# A helical minibinder against a nucleotidyl transferase domain

An aspartate on one strand of the target marks this binding site, offering a negative charge beside a stretch of greasy side chains. The target is a polymerase nucleotidyl transferase domain-containing protein from an Alphaproteobacteria bacterium, and the binder is a 79-residue minibinder. All structures and outcomes here are computed predictions, untested by experiment.

Target sequence: MTLLNHIATHQKELLALAARYGVSNIRVVGSVARREEREDSDIDLLVDFDVSVAGGLAIGGFQYDASELLGRRVDIIMSGGKIRPRIMEQFMMDAVPINDGGVG

Starting binder: MSHLEELEELVKATGLKGLLYQYRRFAKHYLALKEGKSKDPAKALEQIDAFLMSLEYIAKETGNKKFEEKFKIFLKEVQ

Modelled complex:
């Protein structure tokens, strides 16, 4: 089973968790999104998150709980952070959405 | 004791599992960058920036000068 398929089997739980922490628009990025993961690869998630609204502790809480849910280390990239534009463009090219309204 | 070790002690003292997890991810990426061993330096910088955001928030929220000091130290190191 690929890590994308693994994440998909937990999609509903992950979206519910994100909502609890004020995290939205979850997209898988990095090696997992490119289907280049190794057995020990981390899961990289690009998310929308506004620290001025949700508080600076929420993102760490989401990150930890997502890692427990998925059984793998999780790294978070925030679209609202000070990410360099060229780097953000690269993440967005590979991004695989986890949609609350998506089918299939 | 290094600044990284001192920061770990501060984070542990909070009892916050999420913050400790975030610190451990930050520390791994930070050390990998310093040793020239990062597989994806751009992603590593994003993990460092994310943790620094949380660190700044905690420093402001608590008024804890030690958190503020560590925030300033690590912010300067990644610029």
């Amino acid at each position: 089973m690929t890590l994308l398929n693994h994440i998909a089997t937990h999609q509903k739980e992950l979206l519910a968790l994100a909502a609890r922490y004020g995290v939205s628009n979850i997209r898988v990025v990095g090696s997992v999104a490119r289907r280049e993961e190794r057995e020990d690869s981390d899961i990289d998630l690009l998310v929308d998150f506004d620290v001025s609204v949700a508080g600076g502790l929420a993102i760490g809480g989401f990150q930890y709980d997502a890692s427990e849910l998925l059984g793998r280390r999780v790294d978070i990239i925030m679209s609202g952070g000070k990410i360099r534009p060229r780097i953000m463009e690269q993440f967005m090219m590979d991004a695989v959405p986890i949609n609350d309204g998506g089918v299939g | 004791m290094s600044h990284l070790e001192e920061l770990e002690e501060l984070v542990k003292a909070t009892g916050l599992k999420g913050l400790l997890y975030q610190y451990r991810r930050f520390a791994k990426h930070y050390l990998a960058l310093k040793e020239g061993k990062s597989k994806d330096p751009a992603k590593a910088l994003e993990q460092i920036d994310a943790f620094l955001m949380s660190l700044e928030y905690i420093a402001k929220e608590t008024g804890n000068k030690k958190f503020e000091e560590k925030f300033k130290i690590f912010l300067k190191e990644v610029q």

That aspartate is the target's D75, met by the binder's R25, H29 and Q47. The binder's third helix runs from the target's I77 and I87 to its G55, G56 and L57. Each variant edits the binder and is compared with the template, the best design up to that point.

## Along the third helix

I58T, in the third helix, is predicted to weaken binding and is set aside. Isoleucine rests against the target's L57, which the smaller, more polar threonine only grazes. In this template, the lost hydrophobic contact may loosen the helix, since the binder's M53 also leaves the target's F49.

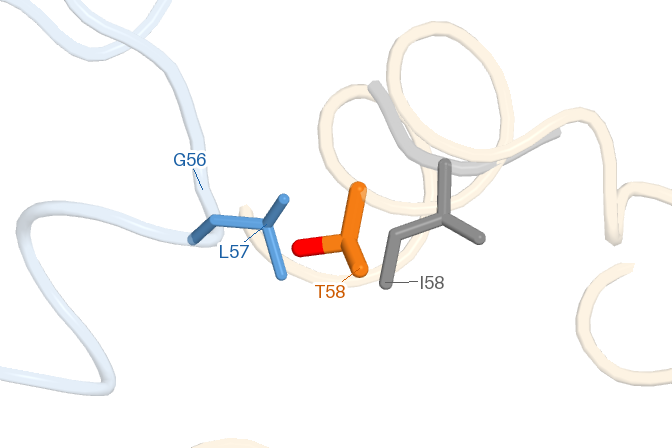
I58T beside the target's G56 and L57, with the old side chain gray, the new one orange and target residues blue. Each close-up shows one of several predicted models, with close polar atoms joined by dashes; only those that persist from model to model count as bonds in the text.

E46Q, earlier in the same helix, leaves computed binding about level, and the template stands. Glutamine lies against the target's I77 and I83 just as glutamate does, suggesting that these nonpolar neighbors have little use for the charge.

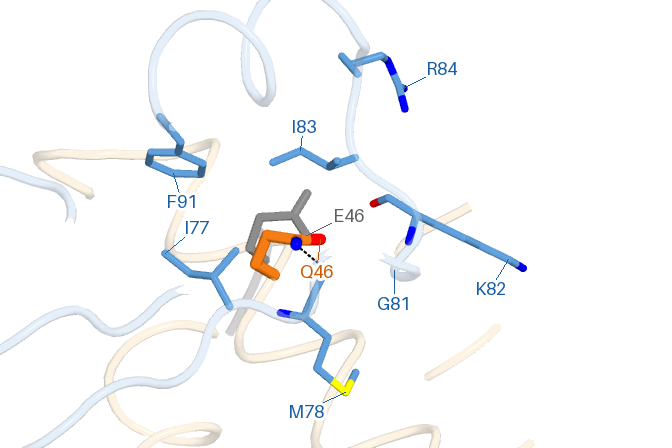
E46Q with the target's I77, I83 and F91.

## Around the target's G55, G56 and L57

With E56K, computed binding goes up, and the variant becomes the template. Neither side chain at this third-helix position holds a lasting contact with the target, so the effect appears indirect. The binder's L19 gains the target's L57, while the binder's Y57 shifts from the target's G55 and G56 to V51 and S52.

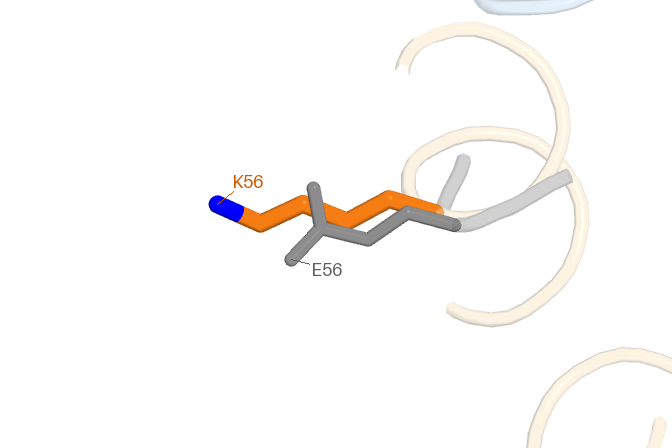
E56K, with no target residue near enough to be drawn.

E61Q, late in the third helix, ranks worse and is dropped. Glutamate lies against the target's G55 and hydrogen-bonds to the backbone of G56, whereas glutamine makes no persistent contact. A carboxylate accepts hydrogen bonds more strongly than an amide, which may explain the difference.

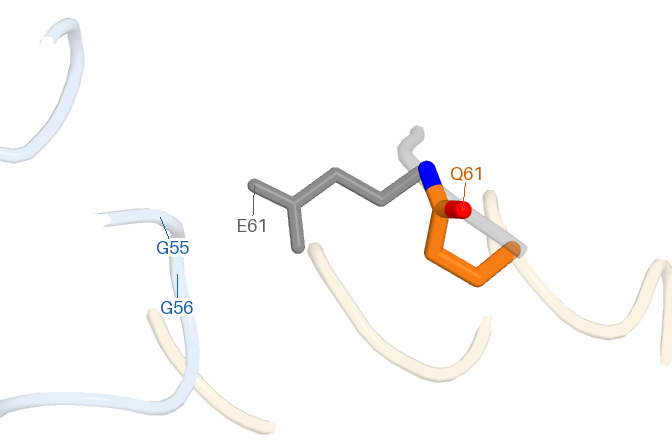
E61Q next to the target's G55 and G56.

L16K, in the loop before the second helix, is predicted to strengthen binding and joins E56K in the template. Lysine touches the target's L57 as leucine does, presumably through its hydrocarbon stem, so the local contact does not explain the gain. Farther away, the binder's E46 leaves the target's I83, meets F91 and forms salt bridges with K82 and R86.

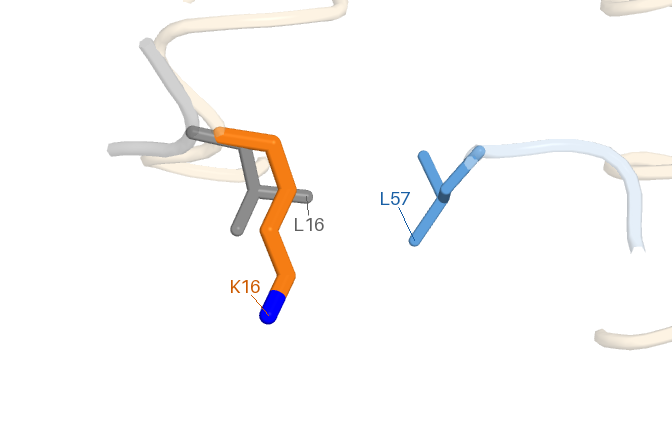
L16K beside the target's L57.

L19M/L52F ranks far worse and is discarded. In the second helix, methionine loses most of leucine's contact with the target's L57. In the third, phenylalanine gives up leucine's faint touch on the target's I83. The binder's E46 also loses its salt bridges. Both edits remain hydrophobic, so shape is the likely problem, though either could be responsible.

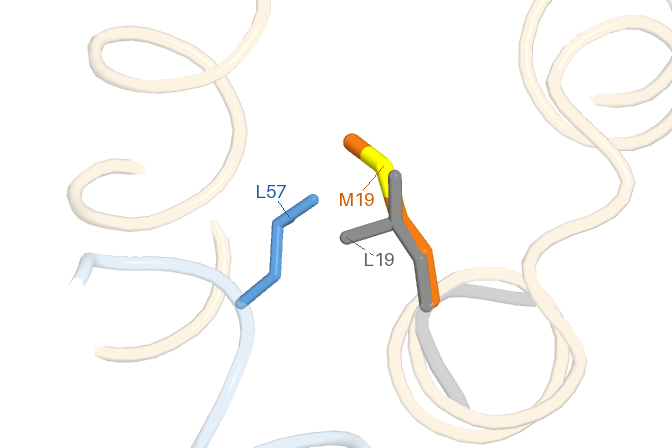
L19M beside the target's L57.

## The target's I83 loop and central strand

L75M, in the fourth helix, makes no appreciable difference to predicted binding and is not kept. Flexible methionine settles against the target's I83, which leucine only brushes, but this fuller contact apparently adds little.

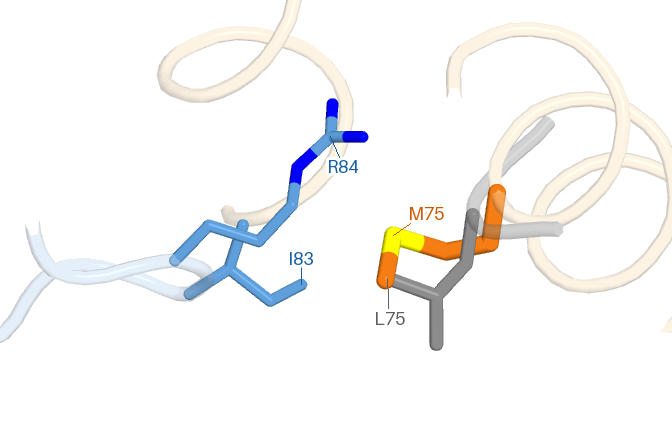
L75M near the target's I83 and R84.

D49Q, in the third helix, sends computed binding sharply down, so aspartate stays. It hydrogen-bonds to the backbone of the target's I83 and R84, forms a salt bridge with R86 and leans on K82. Glutamine keeps only a trace of the K82 contact. A short, negative side chain seems well matched to this positively charged loop.

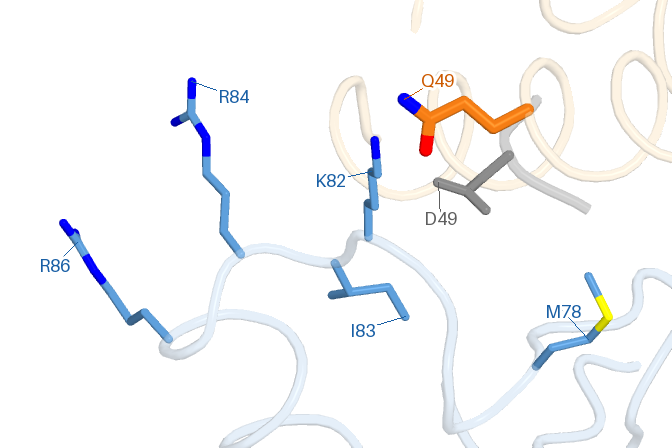
D49Q with the target's K82, I83, R84 and R86.

Q47N, also in the third helix, ranks about the same and is not adopted. Glutamine touches the target's D75 and hydrogen-bonds to the backbone of I76. The shorter asparagine bonds to D75 instead, and one polar link plausibly makes up for the other.

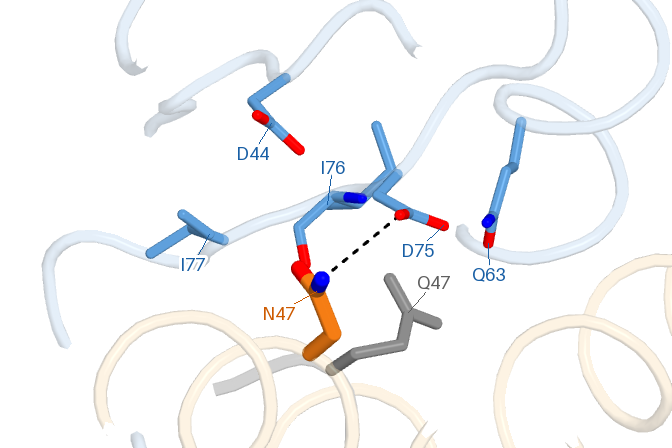
Q47N beside the target's D75 and I76.

## The two flanks of the strand

Y21I/F71Y is predicted to weaken binding greatly and is left behind. In the second helix, tyrosine lies across the target's Q63, Y64 and S67 and hydrogen-bonds to the backbone of V74. Isoleucine, lacking the ring and hydroxyl, retains only Y64. In the fourth helix, the new tyrosine loses phenylalanine's contact with the target's I83. The binder's R25 and H29 also lose links to the target's D42 and D75, respectively. The two edits' shares of the damage are unknown.

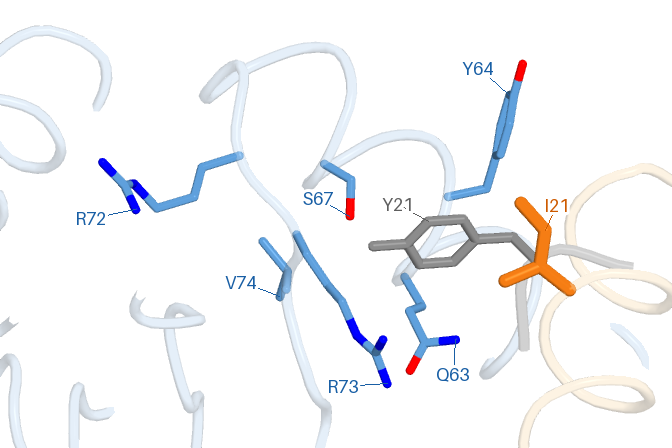
Y21I with the target's Q63, Y64, S67 and V74.

For E46R/A50R, both in the third helix, computed binding falls steeply, and the template is unchanged. The binder's R46 touches the target's I83 and F91 but loses I77 and the salt bridges to K82 and R86. Its R50 keeps alanine's contact with the target's M78 and adds hydrogen bonds to Q63 and the I76 backbone. Despite these bonds, the pair may bring too much bulk and positive charge to a greasy surface bordered by basic residues.

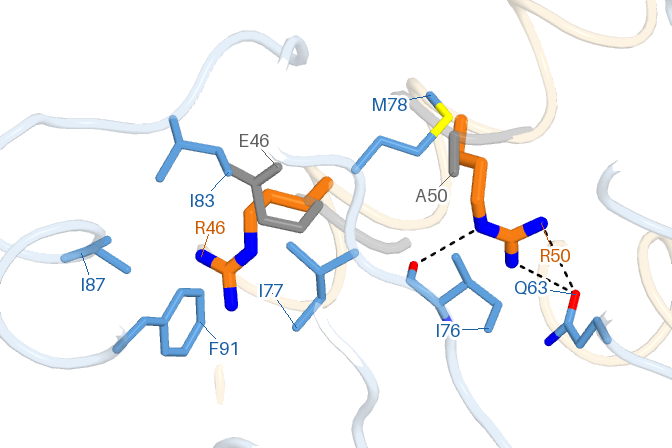
E46R/A50R among the target's Q63, I76, M78, I83 and F91.

E46Q, now on the template carrying L16K/E56K, again ranks about level and is not retained. The salt bridges to the target's K82 and R86 vanish. Glutamine keeps I77 and F91, adds I87 and R84, and hydrogen-bonds to the R84 backbone. The charge at this binder position therefore seems replaceable.

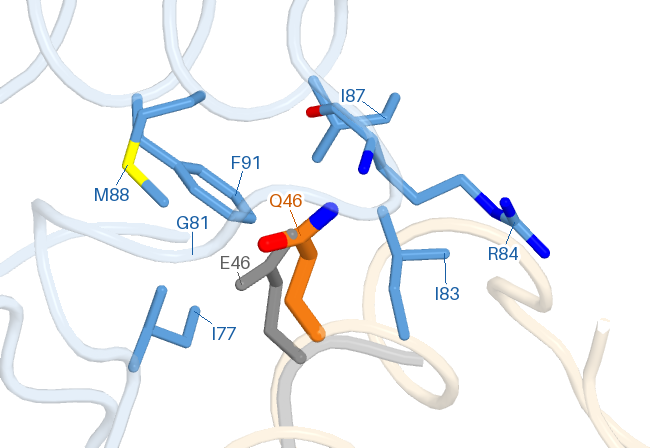
E46Q with the target's I77, R84, I87 and F91.

G18F, in the second helix, ranks much worse and goes no further. Glycine sits just within reach of the target's G60, G61 and Y64. Phenylalanine presses against these and L57, while the binder's K16 and L19 both lose the target's L57. The ring probably acts as a wedge where the helices need to approach closely.

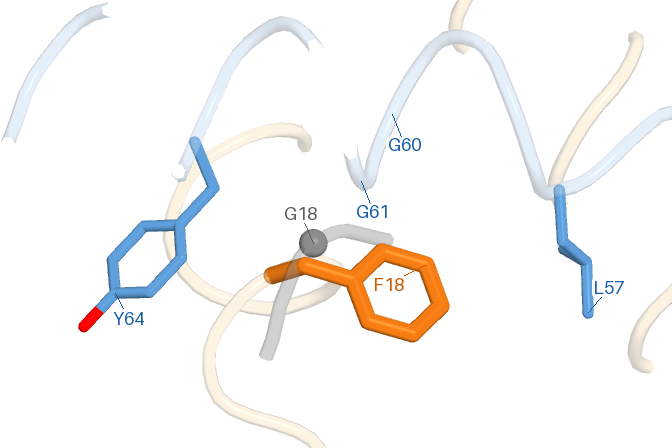
G18F facing the target's L57, G60, G61 and Y64.

## The ends of the third and fourth helices

E46D/L75P lowers computed binding and is set aside. The shorter aspartate touches the target's I83 but loses I77, F91 and both salt-bridge partners. Proline gives up leucine's slight contact with the target's I83 and may distort the fourth helix. Either reduced reach or a disturbed helix could account for the result.

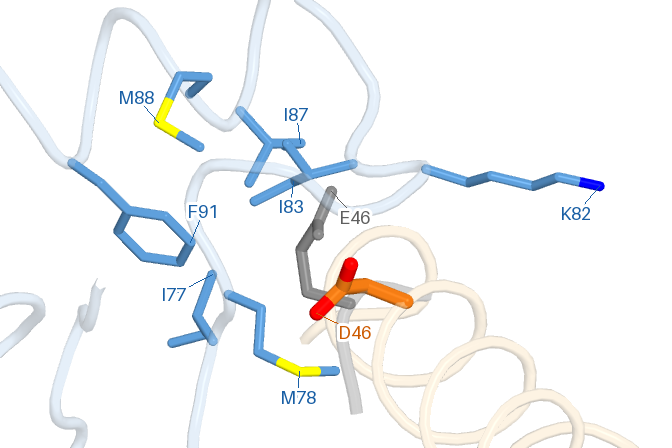
E46D with the target's I77, K82, I83 and F91.

I58T, repeated on the current template, leaves predicted binding essentially unchanged and is not kept. Threonine again only skims the target's L57, and it loses G56. This time the binder's M53 gains the target's F49, and the binder's Q47 bonds to the target's Q63, perhaps compensating. The cost of this edit seems to depend on its surroundings.

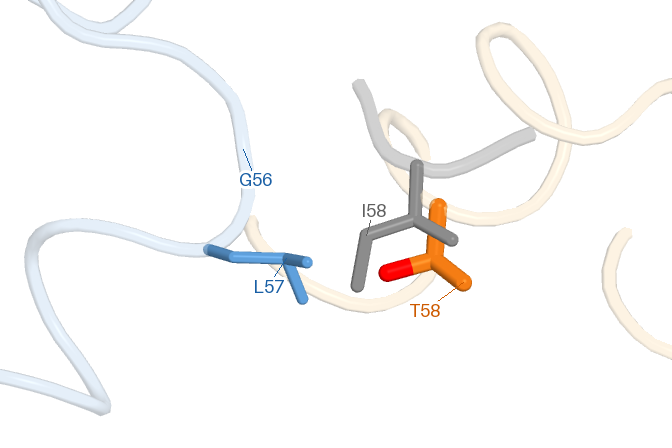
I58T near the target's G56 and L57.

Q79E, at the binder's C-terminus, ranks about the same, so glutamine remains. Both side chains lie at the fringe of the target's R84, and the added charge forms no salt bridge, perhaps because a chain end is too mobile.

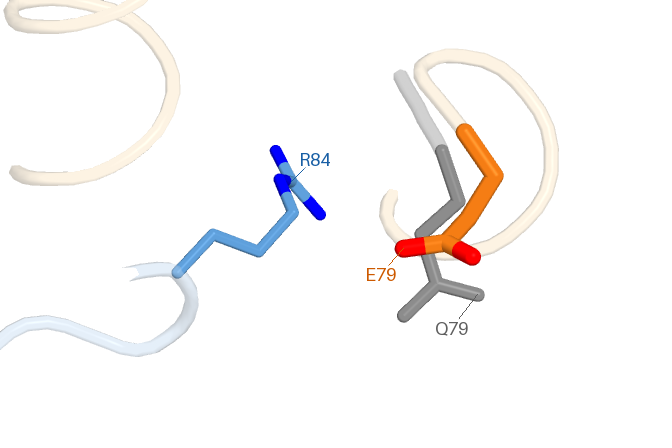
Q79E near the target's R84.

With L75R, in the fourth helix, computed binding goes down, and the edit is dropped. Arginine loses leucine's light touch on the target's I83, and the binder's E46 parts from the target's K82, R86 and F91. Since methionine is tolerated here, a positive charge near the basic loop is a more plausible cause than length alone.

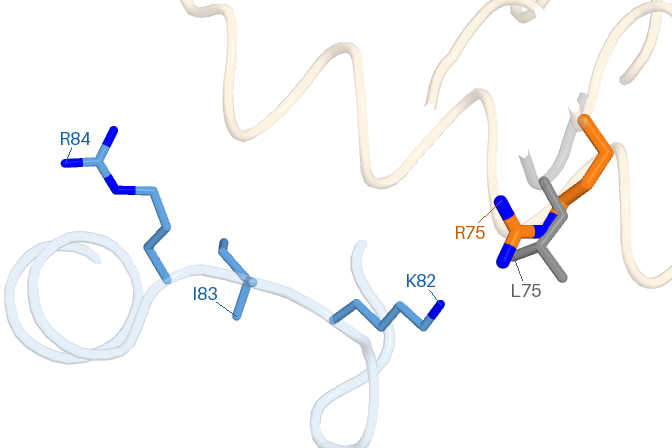
L75R near the target's K82, I83 and R84.

K43L/E46L, early in the third helix, is predicted to strengthen binding and becomes the template. Lysine's salt bridges to the target's D44 and D75 give way to leucine contacts with I77 and F91. The binder's L46 likewise gives up salt bridges, keeping the target's I77 and F91 and adding I87 and M88. A turn apart, the leucines probably cover this greasy patch without the cost of stripping water from charges. Neither is tested alone, so the credit belongs to the pair.

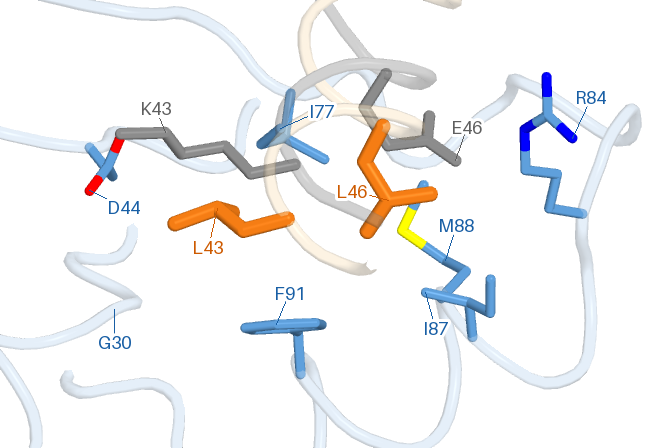
L43 and L46 of the K43L/E46L variant with the target's D44, I77, I87, M88 and F91.

## The assembled interface

The best design overall carries L16K/K43L/E46L/E56K. It ranks far better than the start, and its interface is predicted with confidence.

Final binder: MSHLEELEELVKATGKKGLLYQYRRFAKHYLALKEGKSKDPALALLQIDAFLMSLKYIAKETGNKKFEEKFKIFLKEVQ

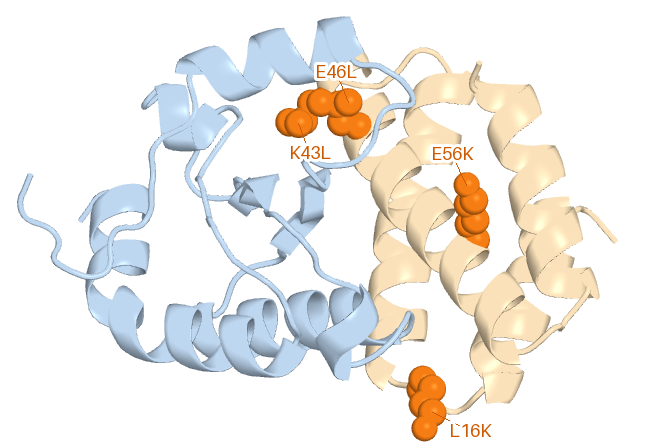
The final complex, with the target pale blue, the binder pale orange and side chains that differ from the start as orange spheres.

## What this target wants

The predictions favor paired leucines at binder positions 43 and 46, over the target's I77, I87, M88 and F91. They favor carboxylates facing the target's loops: the binder's D49 at the basic loop around R84, and its E61 at the G56 backbone. Lysines at binder positions 16 and 56 also help, apparently indirectly.

Around the target's D42 and D75, the modelled interface uses the binder's R25, K28 and H29, which are never varied, and an amide of either length at position 47. The binder's L19 and I58 cover the target's L57, and its Y21 spans the target's Q63, Y64 and S67. The evidence for L19 and Y21 comes only from paired edits, and the benefit of I58 depends on the template.

On the binder, the predictions argue against a bulky ring at position 18, glutamine at 49 or 61, arginine at 75, and arginines together at 46 and 50. They favor side chains whose size and polarity match the surface beneath, even at the cost of salt bridges.